The target is a bacterial NADH-quinone oxidoreductase, or possibly one domain of it.

Target sequence: MTKELTGNEIKSAINDKFNDLVISIEDDHLVIKNDKEKLLDFFNSLKKENKFNLLSSVTSVDYMSKFVVVYHLTSIDKNESLIIKIPCGESRKEPSIVSVTSVWRGAELQEREIYDLMGIYFHDHPNMKRLLLWENFDGHPLRKDFVN

Starting binder sequence: PSEEERRAQAALDIYVRVLRMMWKNETSDAGVAAVLKGKDPDVIRRFIDNFAAVRGEDNEDVRMVRRVFEELQQ

The predicted pose of the binder on its target:
Amino acid sequence: MTKELTGNEIKSAINDKFNDLVISIEDDHLVIKNDKEKLLDFFNSLKKENKFNLLSSVTSVDYMSKFVVVYHLTSIDKNESLIIKIPCGESRKEPSIVSVTSVWRGAELQEREIYDLMGIYFHDHPNMKRLLLWENFDGHPLRKDFVN
Amino acid sequence: PSEEERRAQAALDIYVRVLRMMWKNETSDAGVAAVLKGKDPDVIRRFIDNFAAVRGEDNEDVRMVRRVFEELQQ
């Protein structure tokens, strides 16, 4: 059984230089700022220093007031998992976050899925375009305010 | 709409409903079965193919969806 780390355990494990990214420590996850300058370094640190070598999934949630991107990471060597949540989008028009494809190549299609269906743009993604819907489709059907 | 467009839209509707469950961490065999029940098997297979292409055949949710579909066909 993979051990799911608590927010406190995640916070204790991360490099101290990322402490200013922490927004909140929750029972089962850690909430991190969408910081354009530090976020990729943070994810690289989780992979290389903390041994979270597998991106199990990247998903998103529309809370109307904000979008949140959710990263499930697994350390195969440690048999541990953790959840990082990152609020994004100061408005509903142009929510965005840096792509983690440079850290975990497995993110490529799941980030496009989120862009397609939720409308969150992933910067520096090698091929950021719709995945399932056609190019002229109007809107993002997983958003809470989507109208058919 | 053409028959092909109708099938594509139906498969997309299934995809969105399943993905919504997954992203809310509310996925269950019963929930997936409810989404798939009564749908055209060819539409369901189309959904599964798209879903697996994104996640890989070894993905736990892909395996669960395939298992639920098999059970519904019995």

Every structure and binding outcome here is an in silico prediction, not an experimental measurement.

The first step makes L12→K in the starting design, which serves as the template. L12, on the binder's first helix, rests against the target's loop residues L132 and L133. The mutation is computed to be unfavorable, and the template stays. The variant cannot be placed reliably on the target, probably because lysine brings a charge to a greasy patch with nothing to compensate it.

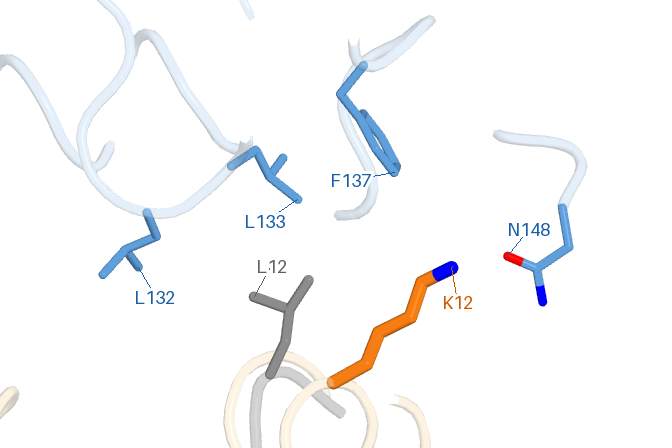
L12→K, with the variant laid onto the earlier pose near target L132, L133, F137 and N148, showing the old side chain in gray, the new one in orange and target residues in blue. The close-ups each come from a single predicted structure, whose polar contacts are dashed; the text goes by what most predictions agree on, which may be fewer bonds.

Step 2 combines Y15→N + R55→K. The binder's Y15 hydrogen-bonds to target E113 and lies against E113, L117 and L132, while R55, on the third helix, forms a salt bridge with the same glutamate. The pair is predicted to be damaging and is dropped. No dependable binding mode emerges. Asparagine lacks tyrosine's reach and ring, and lysine keeps the charge but loses arginine's forked hydrogen-bonding tip, so either could be responsible.

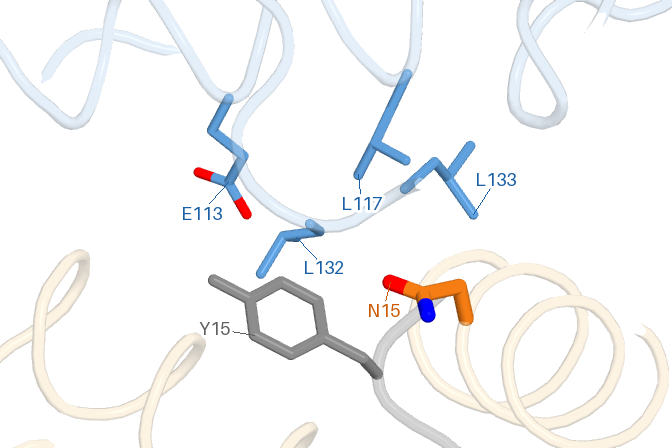
Y15→N beside target E113, L117, L132 and L133.

Next comes R20→L + W23→H, both on the first helix. R20 donates a hydrogen bond to the backbone of target P141 and leans on L142. W23 spreads across the target's T59, S60, I114, M118 and L142. This combination is computed to be unfavorable, so the template is unchanged. Its position on the target is uncertain. Leucine's side chain cannot make the hydrogen bond, and histidine offers less nonpolar surface than tryptophan, but the effects cannot be separated.

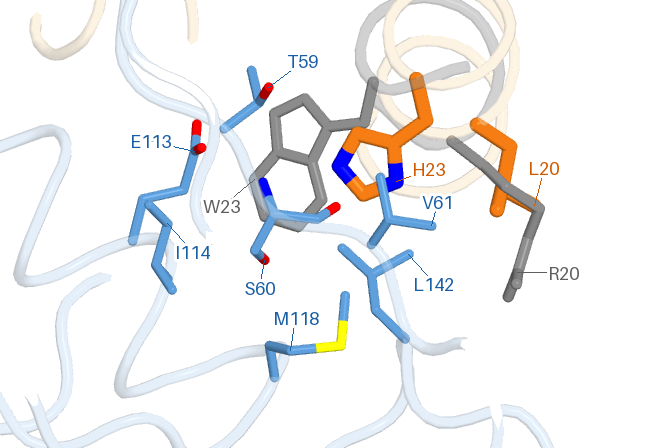
R20→L + W23→H, with target T59, S60, V61, E113, I114, M118 and L142.

Step 4, Y15→F, removes just the hydroxyl from the tyrosine that meets target E113, L117 and L132. The mutation is predicted to be damaging and is discarded. Although the ring remains, the binder has no convincing placement. Because so little has changed, this suggests that the hydrogen bond to E113 matters in its own right.

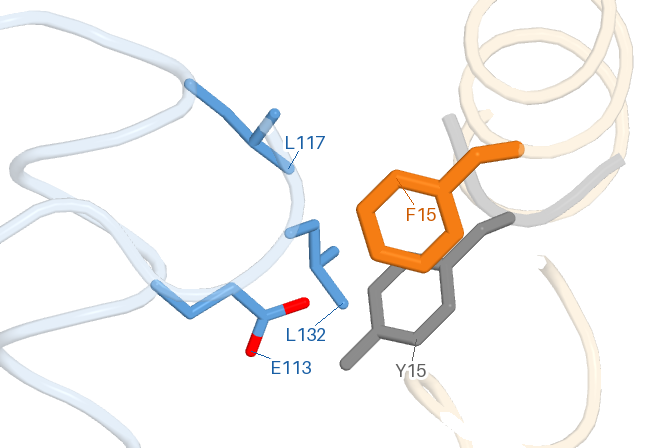
Y15→F next to target E113, L117 and L132.

In step 5, W23→K + V54→T replaces the tryptophan lying against target I114, M118 and their neighbors, along with a third-helix valine that touches target L109 and Q110. Together they are computed to be unfavorable, and neither is kept. The complex is too uncertain to read. Both mutations put polar groups where nonpolar ones were packed, a plausible cost at either site.

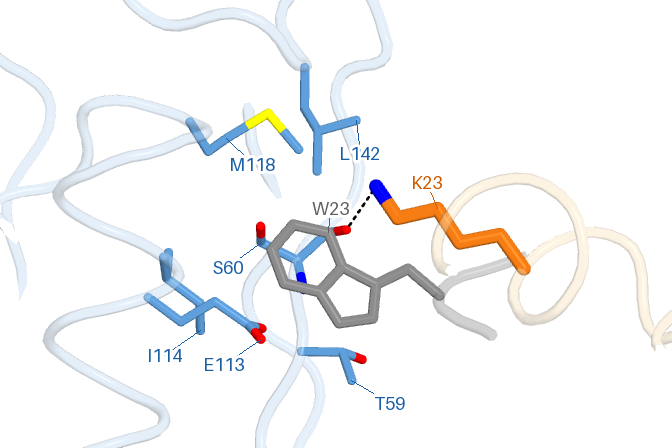
W23→K among target T59, S60, E113, I114, M118 and L142.

Step 6 makes Y15→V + W23→L + N50→F. Y15 holds target E113, W23 covers the patch around target M118, and N50, on the third helix, only grazes target L132. The set is predicted to be damaging, leaving the starting design in place. No trustworthy arrangement is found. Losing the tyrosine hydroxyl could be enough, as step 4 suggests, so little is learned about the other two mutations.

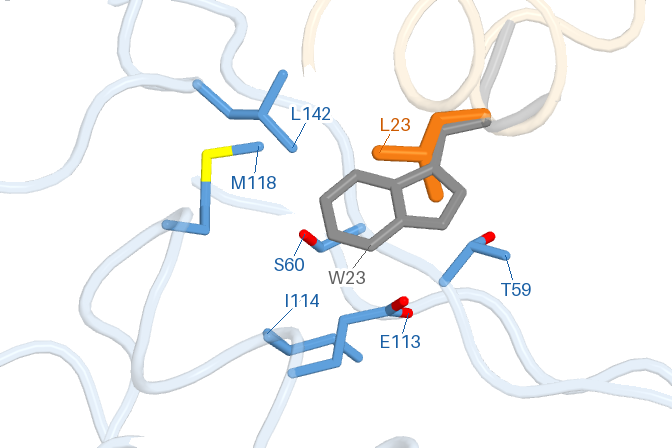
W23→L, with the variant laid onto the earlier pose by target T59, S60, E113, I114, M118 and L142.

Step 7 changes that lightly engaged asparagine beside target L132 on its own, with N50→E. The mutation is computed to be favorable, and this variant becomes the template. The binder shifts, E50 makes no persistent contact with the target, and the binder's L12 lets go of target L133. These contacts do not explain the gain.

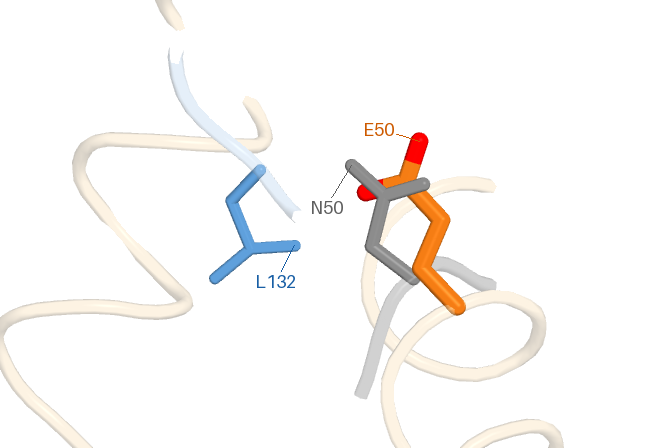
N50→E near target L132.

E4→R + R55→Y + N59→D follows in step 8. The binder's E4 has no lasting contact with the target, R55 pairs with target E113, and N59, in a binder loop, brushes target S56. This variant is predicted to be severely damaging and is set aside. Its binding mode is unresolved. Loss of the salt bridge is the most obvious suspect, though the other charge changes may contribute.

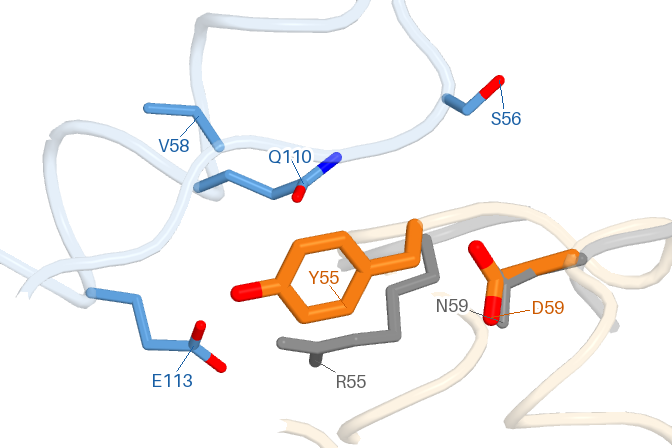
R55→Y + N59→D, with the variant laid onto the earlier pose near target S56, V58, Q110 and E113.

Step 9 is W23→R alone. In the current template, the tryptophan contacts target T59, E113, I114, M118 and L142. The swap is computed to be unfavorable, and the template holds. R23 only skims target S60 and M118. As the binder shifts, its L12, Y15 and E50 pick up target L133, L117 and L132, respectively. In this arrangement, those additions apparently cannot repay the loss of the broad ring.

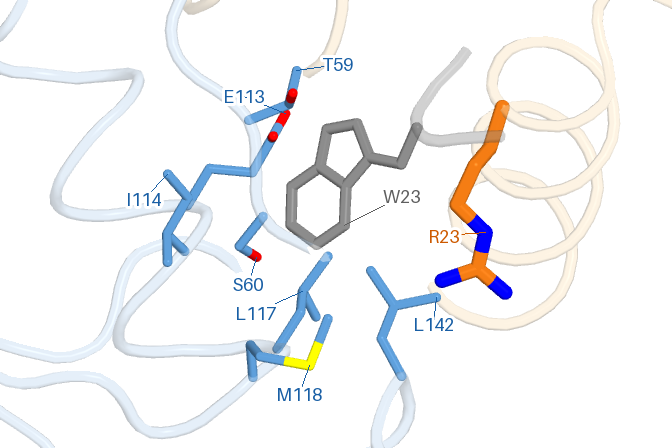
W23→R with target T59, S60, E113, I114, L117, M118 and L142.

Step 10 introduces L19→R, at a first-helix leucine that sits against target E113 and L142. It is predicted to be damaging and goes no further. No credible complex is obtained. An arginine near a glutamate may look attractive, but the binder's Y15 and R55 already engage E113, and a long, charged side chain may crowd them while suiting L142 poorly.

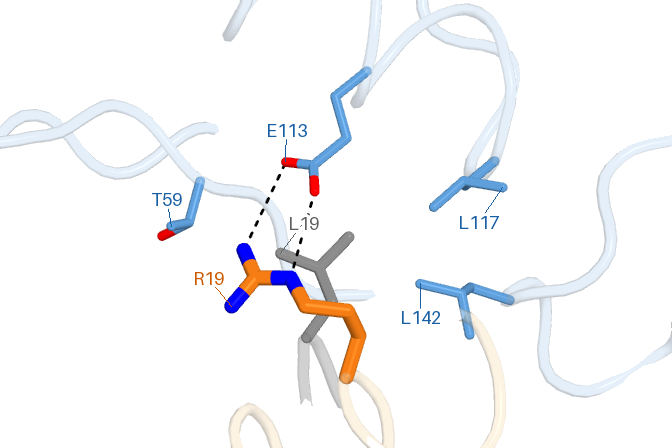
L19→R beside target T59, E113, L117 and L142.

In step 11 the mutation is R20→Q. The arginine's contact in this template is with target L142. The change is computed to be unfavorable, so R20 stays. Glutamine still lies on L142, and a shift brings the binder's L19 and W23 onto target L117. The contacts give no clear reason for the decline, though arginine's length or charge may matter.

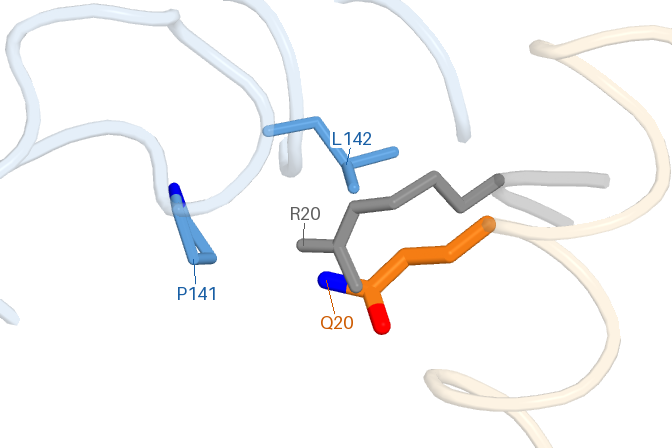
R20→Q next to target P141 and L142.

Step 12 pairs V16→L + E60→P. The binder's V16 makes only glancing contact with target L142, and E60, on the fourth helix, has no consistent partner on the target. The pair is predicted to be strongly advantageous and forms the new template. In a shifted pose, L16 packs against target L117, W23 also reaches L117, and V54 gains target L131. P60 stays clear of the target. Leucine may fill the space better, or proline may stiffen the binder where its fourth helix begins; this step cannot tell which matters.

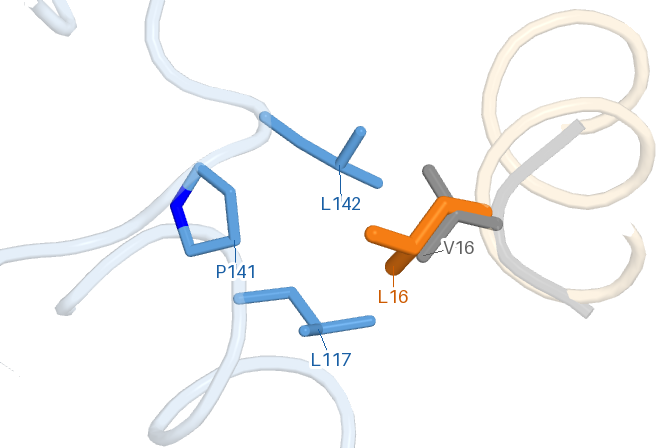
V16→L with target L117, P141 and L142.

Step 13 applies L16→V + W23→R. L16 rests on target L117, while W23 spans target T59, S60, E113, I114, L117, M118 and L142. The result is computed to be highly unfavorable, and the step 12 template remains. V16 and R23 touch the target only lightly, and the binder's R20 and V54 lose target L142 and L131. Binder L12, Y15 and E50 gain the same contacts as in step 9. It seems that too much nonpolar packing has been given up.

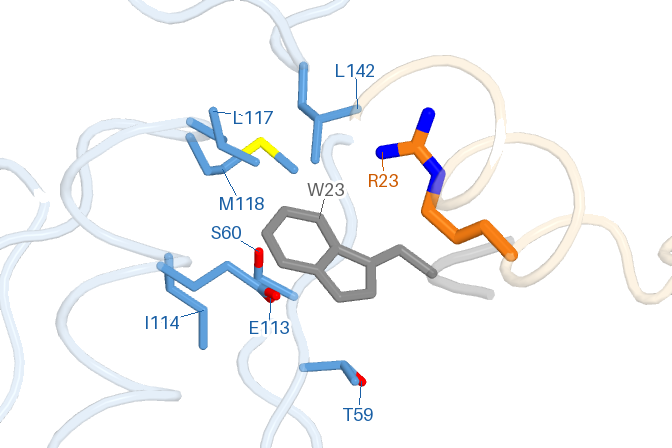
W23→R among target T59, S60, E113, I114, L117, M118 and L142.

Step 14 makes L12→A + L16→V + W23→R. In the template, L12 touches target L132, L16 touches target L117, and W23 covers the broad patch just described. This set is predicted to be advantageous, and all three mutations carry forward. A12 now meets target L133, V16 packs on L117 and L142, and R23 lies against V61. The binder's E5, A8 and Q9 all gain target W134, while its L19, R20 and V54 give up packing on E113, L142 and L131, respectively. Only L12→A separates this variant from step 13, so alanine makes the difference in this background. Its small size probably lets the early turns of the helix settle against the W134 loop.

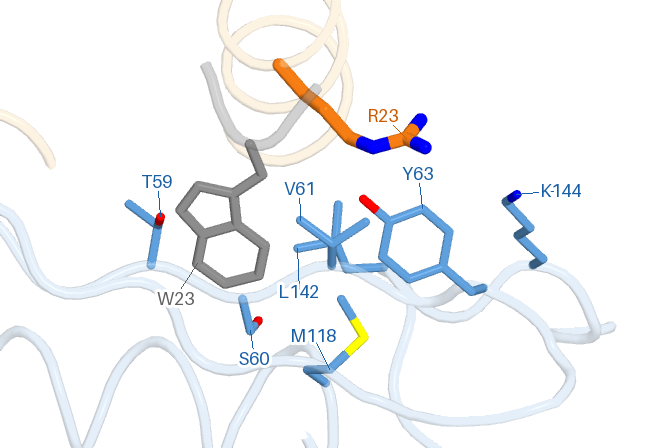
W23→R with target T59, S60, V61, Y63, M118, L142 and K144.

Step 15 brings Q9→F + V16→F + E50→R. The binder's Q9 packs on target W134 and F137 and hydrogen-bonds to N148, V16 sits on L117 and L142, and E50 now rests on L132. The combination is computed to be very unfavorable and is not retained. All three new side chains keep their packing partners, F16 adds target P141, and A12 gains target L132. However, the hydrogen bonds to N148 and from R20 to the P141 backbone vanish, and Y15 and L19 lose target L117 and L142. The added bulk may disturb a close fit, though no single mutation can be blamed.

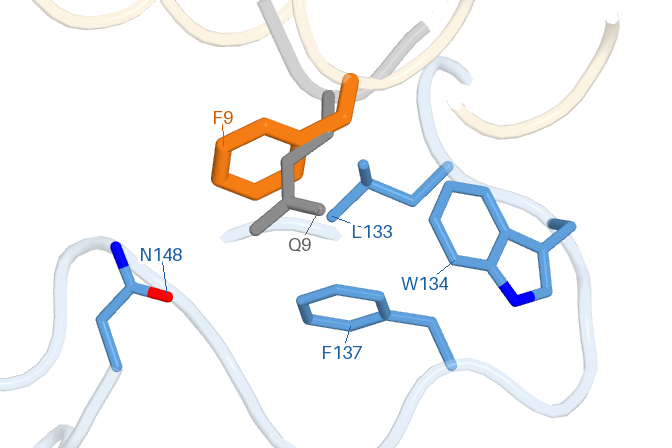
Q9→F beside target L133, W134, F137 and N148.

In step 16, A8→G + Y15→L + R23→L alters the binder residues touching, in turn, target W134, the site around E113, and V61. The set is predicted to be heavily damaging, and the template stands. The binder adopts a different pose in which none of the new residues holds a stable contact. Losing the tyrosine's hydrogen bond is a likely contributor, and glycine may also loosen the helix.

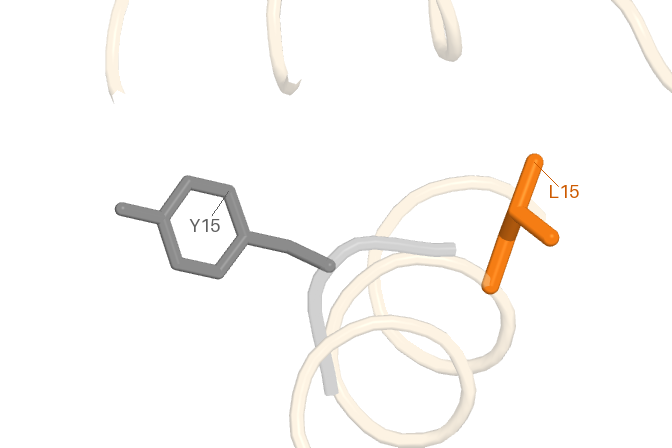
Y15→L, with the old binder laid onto the new pose and no target residues drawn.

Step 17 makes L19→S, where the leucine now contacts target L142. The mutation is computed to be unfavorable, so leucine is retained. Serine still touches L142, and A12 gains target L132, but the binder's E5 and A8 lose target W134, and Q9 loses F137. The larger nonpolar side chain may help set the angle of the helix, supporting contacts several turns away.

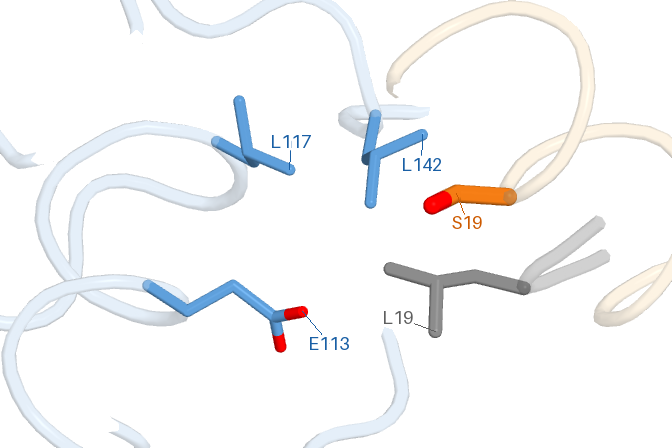
L19→S near target E113, L117 and L142.

Step 18 combines Y15→E + R23→M + R55→Y. The binder's Y15 and R55 both engage target E113, and R23 lies on target V61. The trio is predicted to be seriously damaging and is rejected. No reliable pose results. Both polar links to E113 are removed and a like charge is placed beside it, which could well mask any effect of the methionine.

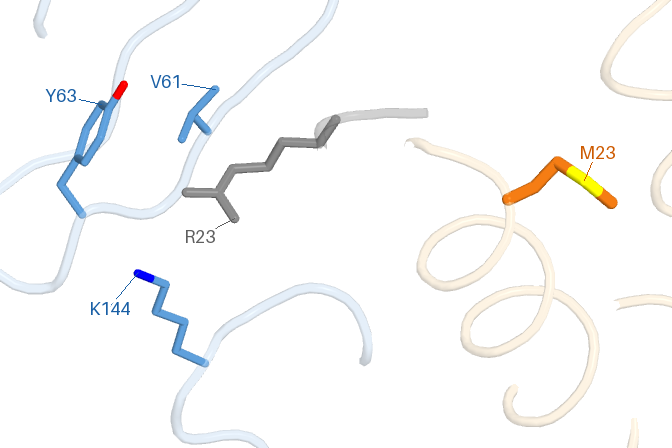
R23→M, with the variant laid onto the earlier pose by target V61, Y63 and K144.

The best design overall is the step 14 template, which differs from the start by L12→A + W23→R + N50→E + E60→P. Its modelled interface is confident, and it is predicted to bind far better than the starting design.

Final binder sequence: PSEEERRAQAAADIYVRVLRMMRKNETSDAGVAAVLKGKDPDVIRRFIDEFAAVRGEDNPDVRMVRRVFEELQQ

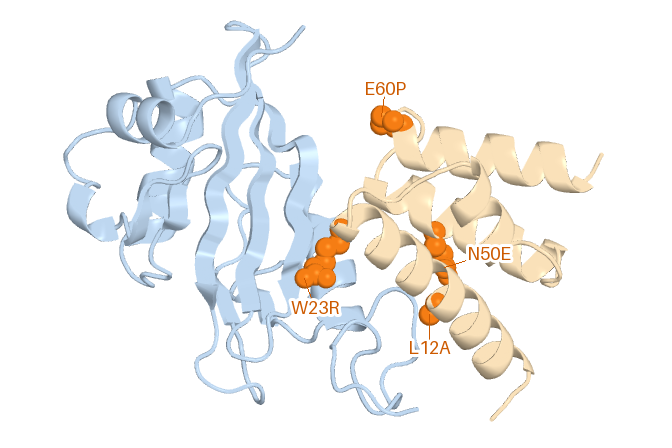
The whole final complex, with the target in pale blue, the binder in pale orange and the side chains that differ from the start as orange spheres.

The predictions favor a binder that engages target E113 from two helices, with a tyrosine hydrogen bond from position 15 and an arginine salt bridge from position 55. The evidence is most direct for tyrosine, since R55 is only changed alongside other residues. Around this polar center, they favor moderate nonpolar side chains: V16 and L19 on the target's L117 and L142 patch, and V54 against target L109, Q110 and E113. Arginine is preferred to glutamine at position 20, where it can reach the target's P141 backbone.

With arginine at position 23, the predictions favor alanine at 12, which appears to let binder E5, A8 and Q9 lie on target W134, with Q9 also bonding to N148. While position 12 is leucine, tryptophan does better than arginine at 23, so these positions should be chosen together. Glutamate is preferred to asparagine at 50 for unclear reasons, and proline at 60 is retained without an individual test. The changes to avoid are removing the Y15 hydroxyl, putting a positive charge at 12 or 19, shrinking L19 to serine and, less certainly, adding bulky rings at 9 and 16.